Interviewer: The target is a metallopeptidase family protein from Tissierellia: MRNFPDIDRVQEMLDEIAMGLPKEFFDGLNNGIVLIEEEKFHPETMMNLSKLNIMGEYVREITGNSIRIYYGSFKRLYEGSPEAYIKLRLEDTLLHEFRHHLEHRAGVNDLILEDKRNMERYRERWER

The starting nanobody, numbered sequentially, is: EVQLVESGGGLVQPGGSLRLSCAASGFTFSDYAMSWVRQAPGKGLEWVSYIYSKSGKTNYADSVKGRFTISRDNSKNTLYLQMNSLRAEDTASYYCARGGLVLRPGGVWGQGTLVTVSS

Modelled complex:
Amino acid sequence: MRNFPDIDRVQEMLDEIAMGLPKEFFDGLNNGIVLIEEEKFHPETMMNLSKLNIMGEYVREITGNSIRIYYGSFKRLYEGSPEAYIKLRLEDTLLHEFRHHLEHRAGVNDLILEDKRNMERYRERWER
Amino acid sequence: EVQLVESGGGLVQPGGSLRLSCAASGFTFSDYAMSWVRQAPGKGLEWVSYIYSKSGKTNYADSVKGRFTISRDNSKNTLYLQMNSLRAEDTASYYCARGGLVLRPGGVWGQGTLVTVSS
């Protein structure tokens, strides 16, 4: 029995999740969603020896905005979990990073009606 | 063994057209969504377009919508990008990649083909 899906399978799960999101979520996300093989640790864990993984991040750069998802961090944290559970956790992380993207857009422009509908639609998941 | 090979890049004047091809081998091409991604000199990667296998569903970045057309021929294991009304800002290396909306640097990518729009 495999104890964690390979990166190709995780990419497929993330694609399925992303296809189900409103297309308006992607406005202004010109560098897209990137699945990174490596794990990432919170900078403070290197100083304090506690291992706190970064699962995803919203990155704003001069070249554009992107969401990064760290495959290695998911593998470390969810090794041994059922695929269905892993997919839920991937979705939670992706939506968390999209919340940052939408909040950034709101800080630059007023929210449009679709953004307001999506903030309400996903409110419970973002408040967790 | 798993391979994507782009071709069709080159120098073209503004307003011109090019058609890029991406030949796939070593995997079941018809099972996968496919994408075009570009990188302008000194810039990050920019997603351009994707196409799904069975549905044929496509999508485009706003910057290319109406000018570029993605297509595929599963019988030839080939992905295409028809680029019309080219502009200087379309200058980039164009890569084909296996995958749709989510991409990865270590995934299945071609070597890239350079498109230069200048004159």
């Amino acid at each position: 029995m495999r104890n964690f899906p390979d990166i190709d399978r995780v990419q497929e799960m993330l694609d399925e999740i992303a296809m189900g999101l409103p297309k308006e979520f992607f406005d202004g996300l010109n560098n897209g969603i990137v699945l990174i093989e490596e794990e990432k640790f919170h900078p403070e864990t290197m100083m304090n020896l506690s291992k706190l993984n970064i699962m995803g991040e919203y990155v704003r750069e001069i070249t554009g905005n992107s969401i990064r998802i760290y495959y290695g961090s998911f593998k470390r944290l969810y090794e041994g979990s059922p695929e269905a559970y892993i997919k839920l956790r991937l979705e939670d992380t992706l939506l968390h990073e999209f919340r940052h993207h939408l909040e950034h857009r709101a800080g630059v422009n007023d929210l449009i009606l679709e953004d307001k509908r999506n903030m309400e639609r996903y409110r419970e998941r973002w408040e967790r | 063994e798993v391979q994507l090979v782009e071709s069709g890049g080159g120098l073209v004047q503004p307003g011109g057209s090019l058609r890029l091809s991406c030949a796939a081998s070593g995997f079941t091409f018809s099972d996968y969504a496919m994408s075009w991604v570009r990188q302008a000199p000194g810039k990050g990667l920019e997603w351009v377009s994707y196409i799904y296998s069975k549905s044929g569903k496509t999508n485009y970045a706003d910057s290319v919508k109406g000018r570029f057309t993605i297509s595929r021929d599963n019988s030839k294991n080939t992905l295409y990008l028809q680029m019309n009304s080219l502009r200087a800002e379309d200058t980039a290396s164009y890569y084909c990649a296996r995958g749709g909306l989510v991409l990865r640097p270590g995934g299945v990518w071609g070597q890239g083909t350079l498109v230069t729009v200048s004159s």

Designer: All structures and binding effects discussed here are predicted by computation rather than measured experimentally.

Interviewer: What does L103Y do in the binder's CDR3?

Designer: The modelled interface holds level, so the template stays. Both residues form backbone hydrogen bonds with target Ile33 and Leu35. Tyrosine adds packing on target Ile33 and Val34 and a bond to Asn31's backbone, without evident benefit.

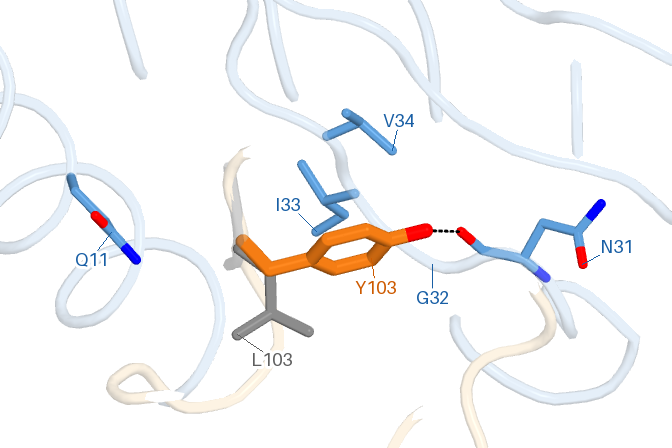
L103Y, with the old side chain gray, the new one orange, and target residues including Asn31, Ile33 and Val34 blue. The close-ups each come from a single predicted structure, whose polar contacts are dashed; only those that persist from model to model count as bonds in the text.

Interviewer: And L101H with V102F?

Designer: The modelled interface deteriorates sharply, leaving no reliable placement. In the template, Leu101 rests against target Ala18 and Met19, and Val102 against target Leu14, Asp15 and Ile33. Rings may fit poorly there, though either replacement could be responsible.

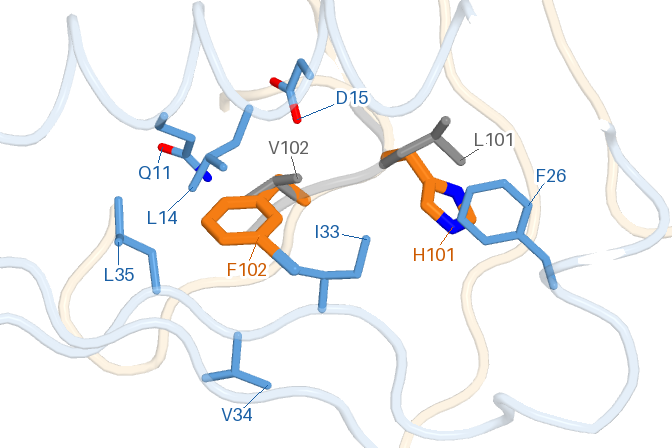
L101H and V102F near target Leu14, Asp15 and Ile33.

Interviewer: What about V102G with R104H?

Designer: It deteriorates severely, and the binder's position becomes uncertain. Glycine removes valine's hydrophobic side chain, while histidine probably cannot reproduce arginine's salt bridge to target Asp8 and hydrogen bond to Gln11.

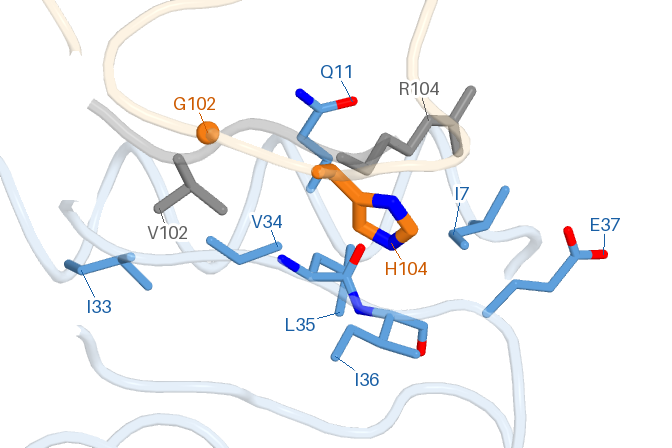
V102G and R104H, overlaid on the template's pose, near target Ile7, Gln11 and Ile33.

Interviewer: How do Y32G in CDR1 and Y52I in CDR2 fare?

Designer: The modelled interface is about as good, and the template stands. Neither position touches the target consistently, before or after.

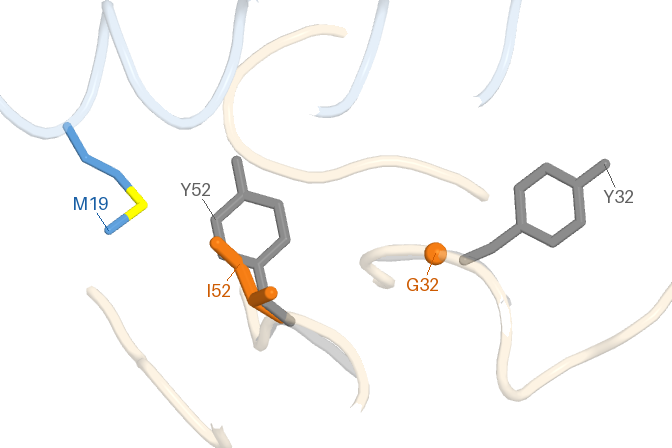
Y32G and Y52I with target Met19, the old binder overlaid on the new pose.

Interviewer: Back in CDR3, G100S with R104S?

Designer: A large deterioration follows, with no dependable pose. Binder Gly100 only grazes target Asp15, whereas Arg104 lies along target Ile7 and Gln11 and pairs with Asp8. Losing that reach and charge is a plausible cause.

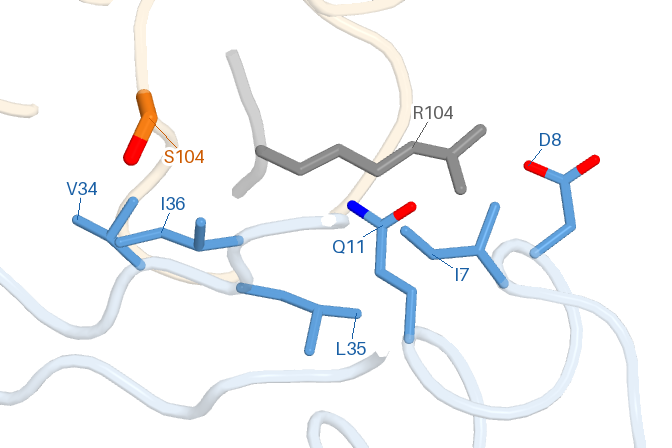
R104S, overlaid on the template's pose, near target Ile7, Asp8 and Gln11.

Interviewer: What happens with G100A and V102S?

Designer: The modelled interface deteriorates greatly, and no clear arrangement emerges. Polar serine seems ill suited to valine's place against target Leu14 and Ile33, although this mutant cannot separate the replacements.

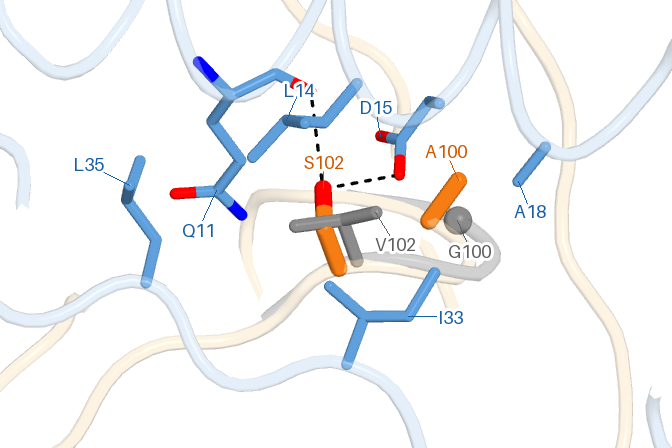
G100A and V102S near target Leu14, Asp15 and Ile33.

Interviewer: And L103E, R104E and P105I together?

Designer: Deterioration is severe, with no trustworthy placement. Glutamate at 104 may repel target Asp8, another negative charge arrives beside the target strand, and the proline resting on target Val34 is gone.

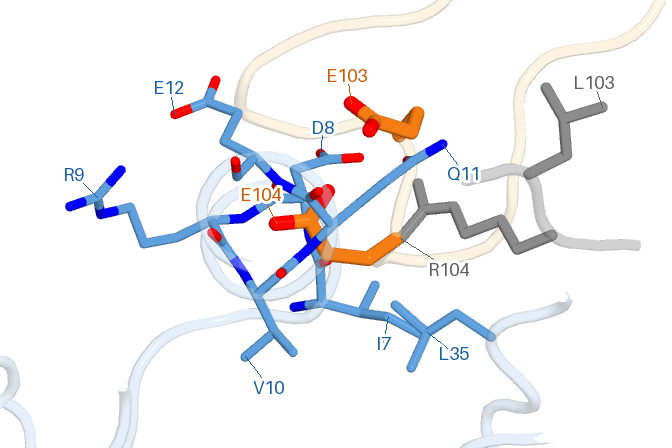
L103E and R104E, overlaid on the template's pose, near target Asp8, Gln11 and Leu35.

Interviewer: What comes of R98L, L101Y and V102Y?

Designer: The modelled interface deteriorates steeply, and the pose is unresolved. Binder Arg98 has no consistent target contact, so suspicion falls on the tyrosines, which may crowd the target helix around Asp15.

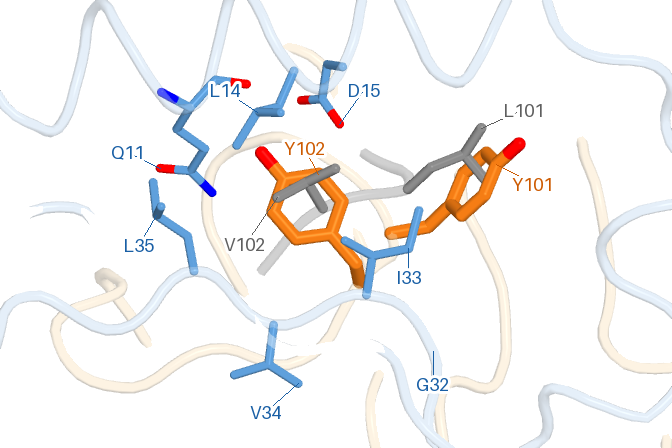
L101Y and V102Y, overlaid on the template's pose, near target Leu14, Asp15 and Ile33.

Interviewer: How about G100A, L101V and L103I?

Designer: The modelled interface improves, and this mutant becomes the template. Binder Ala100 packs against target Asp15 and hydrogen-bonds to it through the backbone. Val101 keeps target Ala18 while trading Met19 for Phe26. Binder Ile103 preserves the strand pairing, and Val102 gains packing on target Gln11. Compact hydrophobic residues seem to suit this stretch, but no replacement earns individual credit.

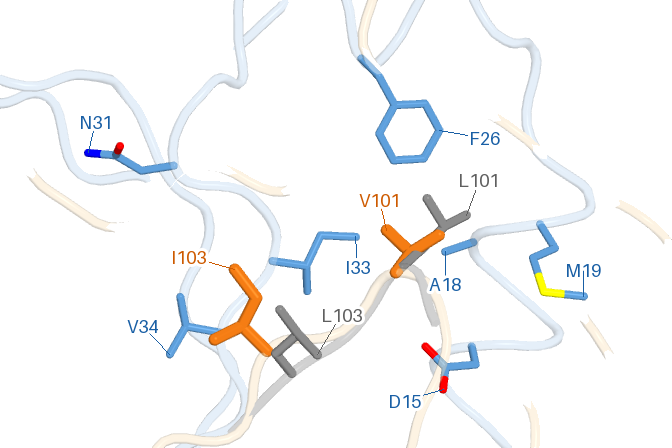
L101V and L103I near target Ala18, Phe26 and Ile33.

Interviewer: What does Y52N do alone?

Designer: It improves the modelled interface and is kept. Both side chains lie against target Met19, so local contacts don't explain the gain. Elsewhere, binder Asn59 reaches target Lys23 and binder Asp62 reaches target Asp27 and Gly28, while this template's salt bridge from Arg98 to target Asp8 disappears. The nanobody may settle differently.

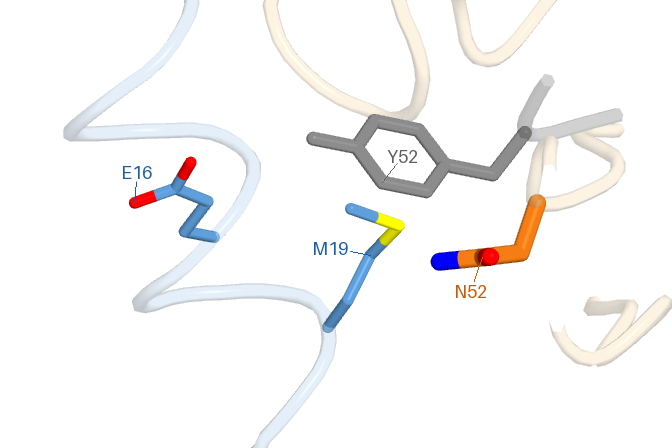
Y52N near target Glu16 and Met19.

Interviewer: And N52Q, G99Q and R104E?

Designer: The modelled interface deteriorates drastically, without a credible pose. Charge reversal opposite target Asp8 is again suspect, but glutamine could also crowd position 99, where glycine skims target Gln11 and Asp15, or disturb position 52 against target Met19.

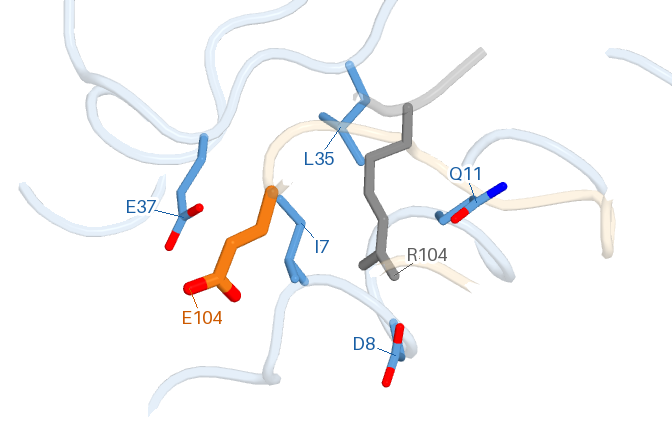
R104E, overlaid on the template's pose, near target Ile7, Asp8 and Gln11.

Interviewer: What follows from Y32F, K57S and T58W?

Designer: The modelled interface improves, giving a new template. The contacts don't show why. Binder Lys57 bonds to target Met19's backbone, and both it and Thr58 touch target Lys23, yet neither successor makes a lasting contact. Position 32 still only brushes target Glu12.

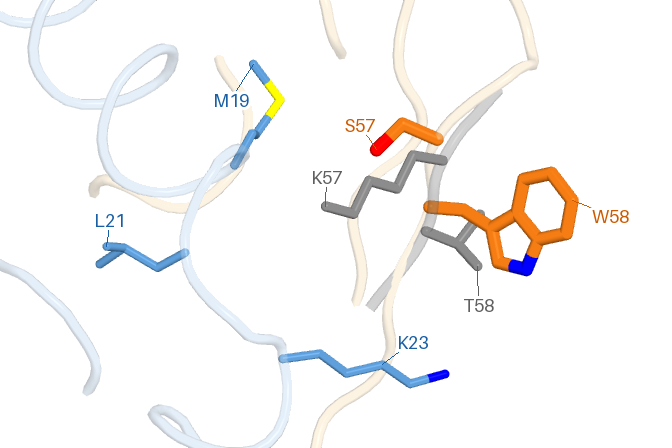
K57S and T58W near target Met19 and Lys23.

Interviewer: How do Y50K, V101L and I103F turn out?

Designer: The modelled interface deteriorates heavily, which the contacts hardly explain. Lys50 in CDR2 still meets target Met19, Leu101 adds target Met19 and Phe26, and Phe103 keeps the backbone pairing, though binder Arg104 loses target Leu35. Lysine may be a poorer partner for methionine than an aromatic ring is.

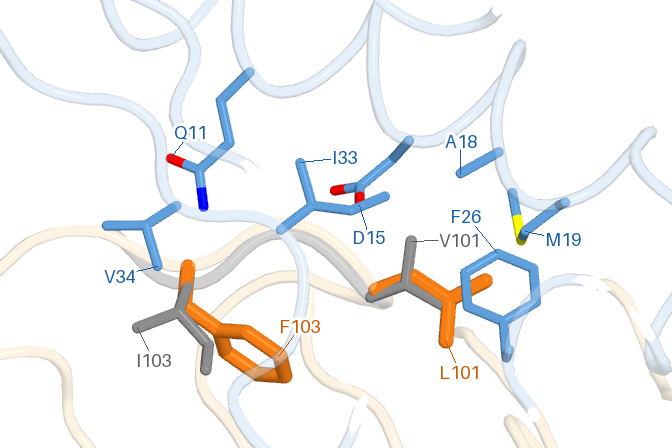
V101L and I103F near target Met19, Phe26 and Ile33.

Interviewer: And Y50L, G99S and V101L?

Designer: It deteriorates, though less steeply. Binder Leu50 retains target Met19, Ser99 remains marginal, and Leu101 again touches more of the target. Both mutants remove Tyr50 and restore Leu101, so either could be costly.

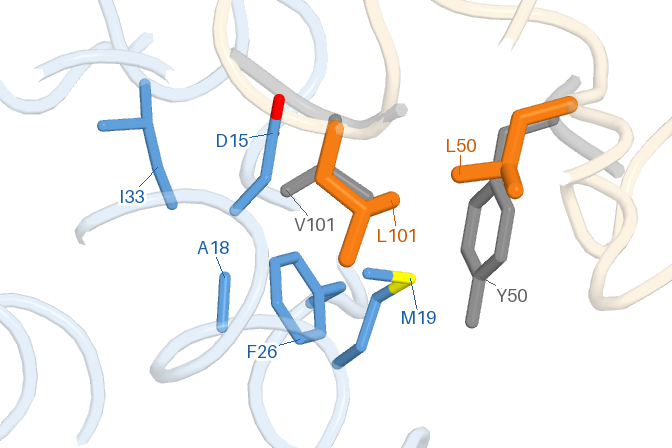
Y50L and V101L near target Ala18, Met19 and Phe26.

Interviewer: What about N52Y with P105E?

Designer: The modelled interface improves, and both enter the template. Tyr52 packs against target Met19, which asparagine now only grazes, while Glu105 gives up proline's contact with target Val34. Binder framework residues Leu45, Glu46 and Trp47 engage the target loop at Asn30 and Asn31, as CDR3 loses some contact with target Ala18 and Gln11. Since removing Tyr52 helps earlier, the gain may reflect Glu105 or the changed surroundings.

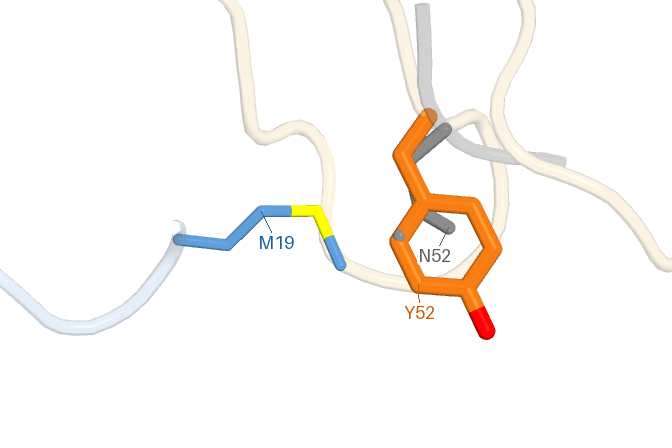
N52Y beside target Met19.

Interviewer: What does I103F do alone?

Designer: The modelled interface stays comparable, so isoleucine remains. Phenylalanine keeps the backbone bonds to target Ile33 and Leu35 and adds packing on Val34. As with tyrosine, the backbone appears to matter more than the ring.

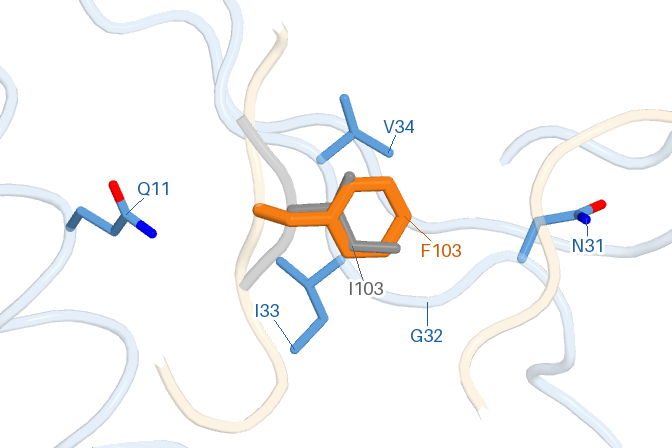
I103F near target Ile33 and Val34.

Interviewer: And W58Q, A100Q and I103V?

Designer: The modelled interface deteriorates badly, leaving the placement in doubt. In this template Trp58 does contact target Lys23, and Ala100 nestles against target Asp15 and Met19. Glutamine may sacrifice packing at 58 or overfill 100; valine's part at the strand pairing is unknown.

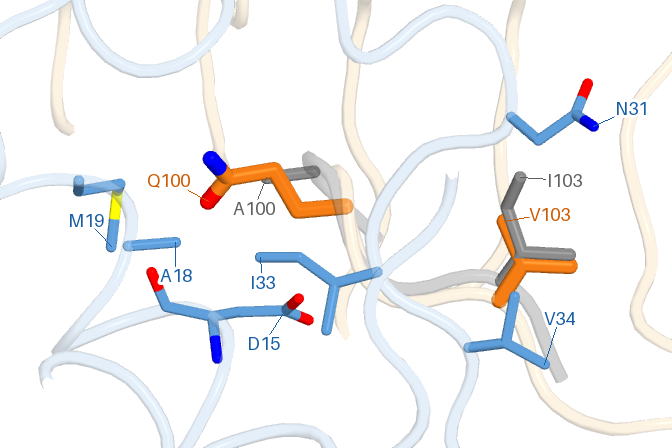
A100Q and I103V near target Asp15, Met19 and Ile33.

Interviewer: Which design is best overall?

Designer: The template reached with N52Y and P105E. Relative to the start it carries Y32F, K57S, T58W, G100A, L101V, L103I and P105E, and its modelled interface is greatly improved and confidently predicted. Its sequence is: EVQLVESGGGLVQPGGSLRLSCAASGFTFSDFAMSWVRQAPGKGLEWVSYIYSKSGSWNYADSVKGRFTISRDNSKNTLYLQMNSLRAEDTASYYCARGAVVIREGGVWGQGTLVTVSS

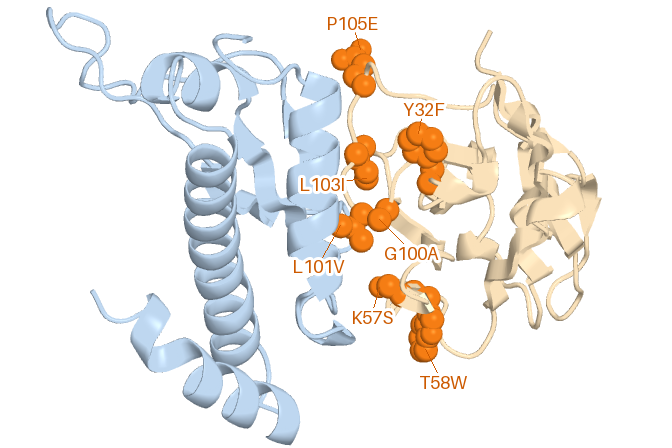
The whole complex, with the target pale blue, the binder pale orange and side chains differing from the start as orange spheres.

Interviewer: What does this target want from a binder?

Designer: The predictions favor a compact, hydrophobic CDR3 stretch, with Ala100, Val101 and Val102 offering their backbones to target Asp15. Binder position 103 pairs with the target strand and accepts leucine, isoleucine or an aromatic ring, while Arg104 supplies a long, positive side chain for target Asp8.

Around that core, they favor binder Tyr50 and, depending on context, Tyr52 against target Met19, and binder Trp58 and Asn59 against target Lys23. The framework meets target Asn30 and Asn31, and its Lys65 forms a salt bridge with target Asp27.

They disfavor replacing binder Val102, Arg104 or Tyr50, or putting bulky residues at 100 and 101, although each of these warnings comes from mutants with several replacements.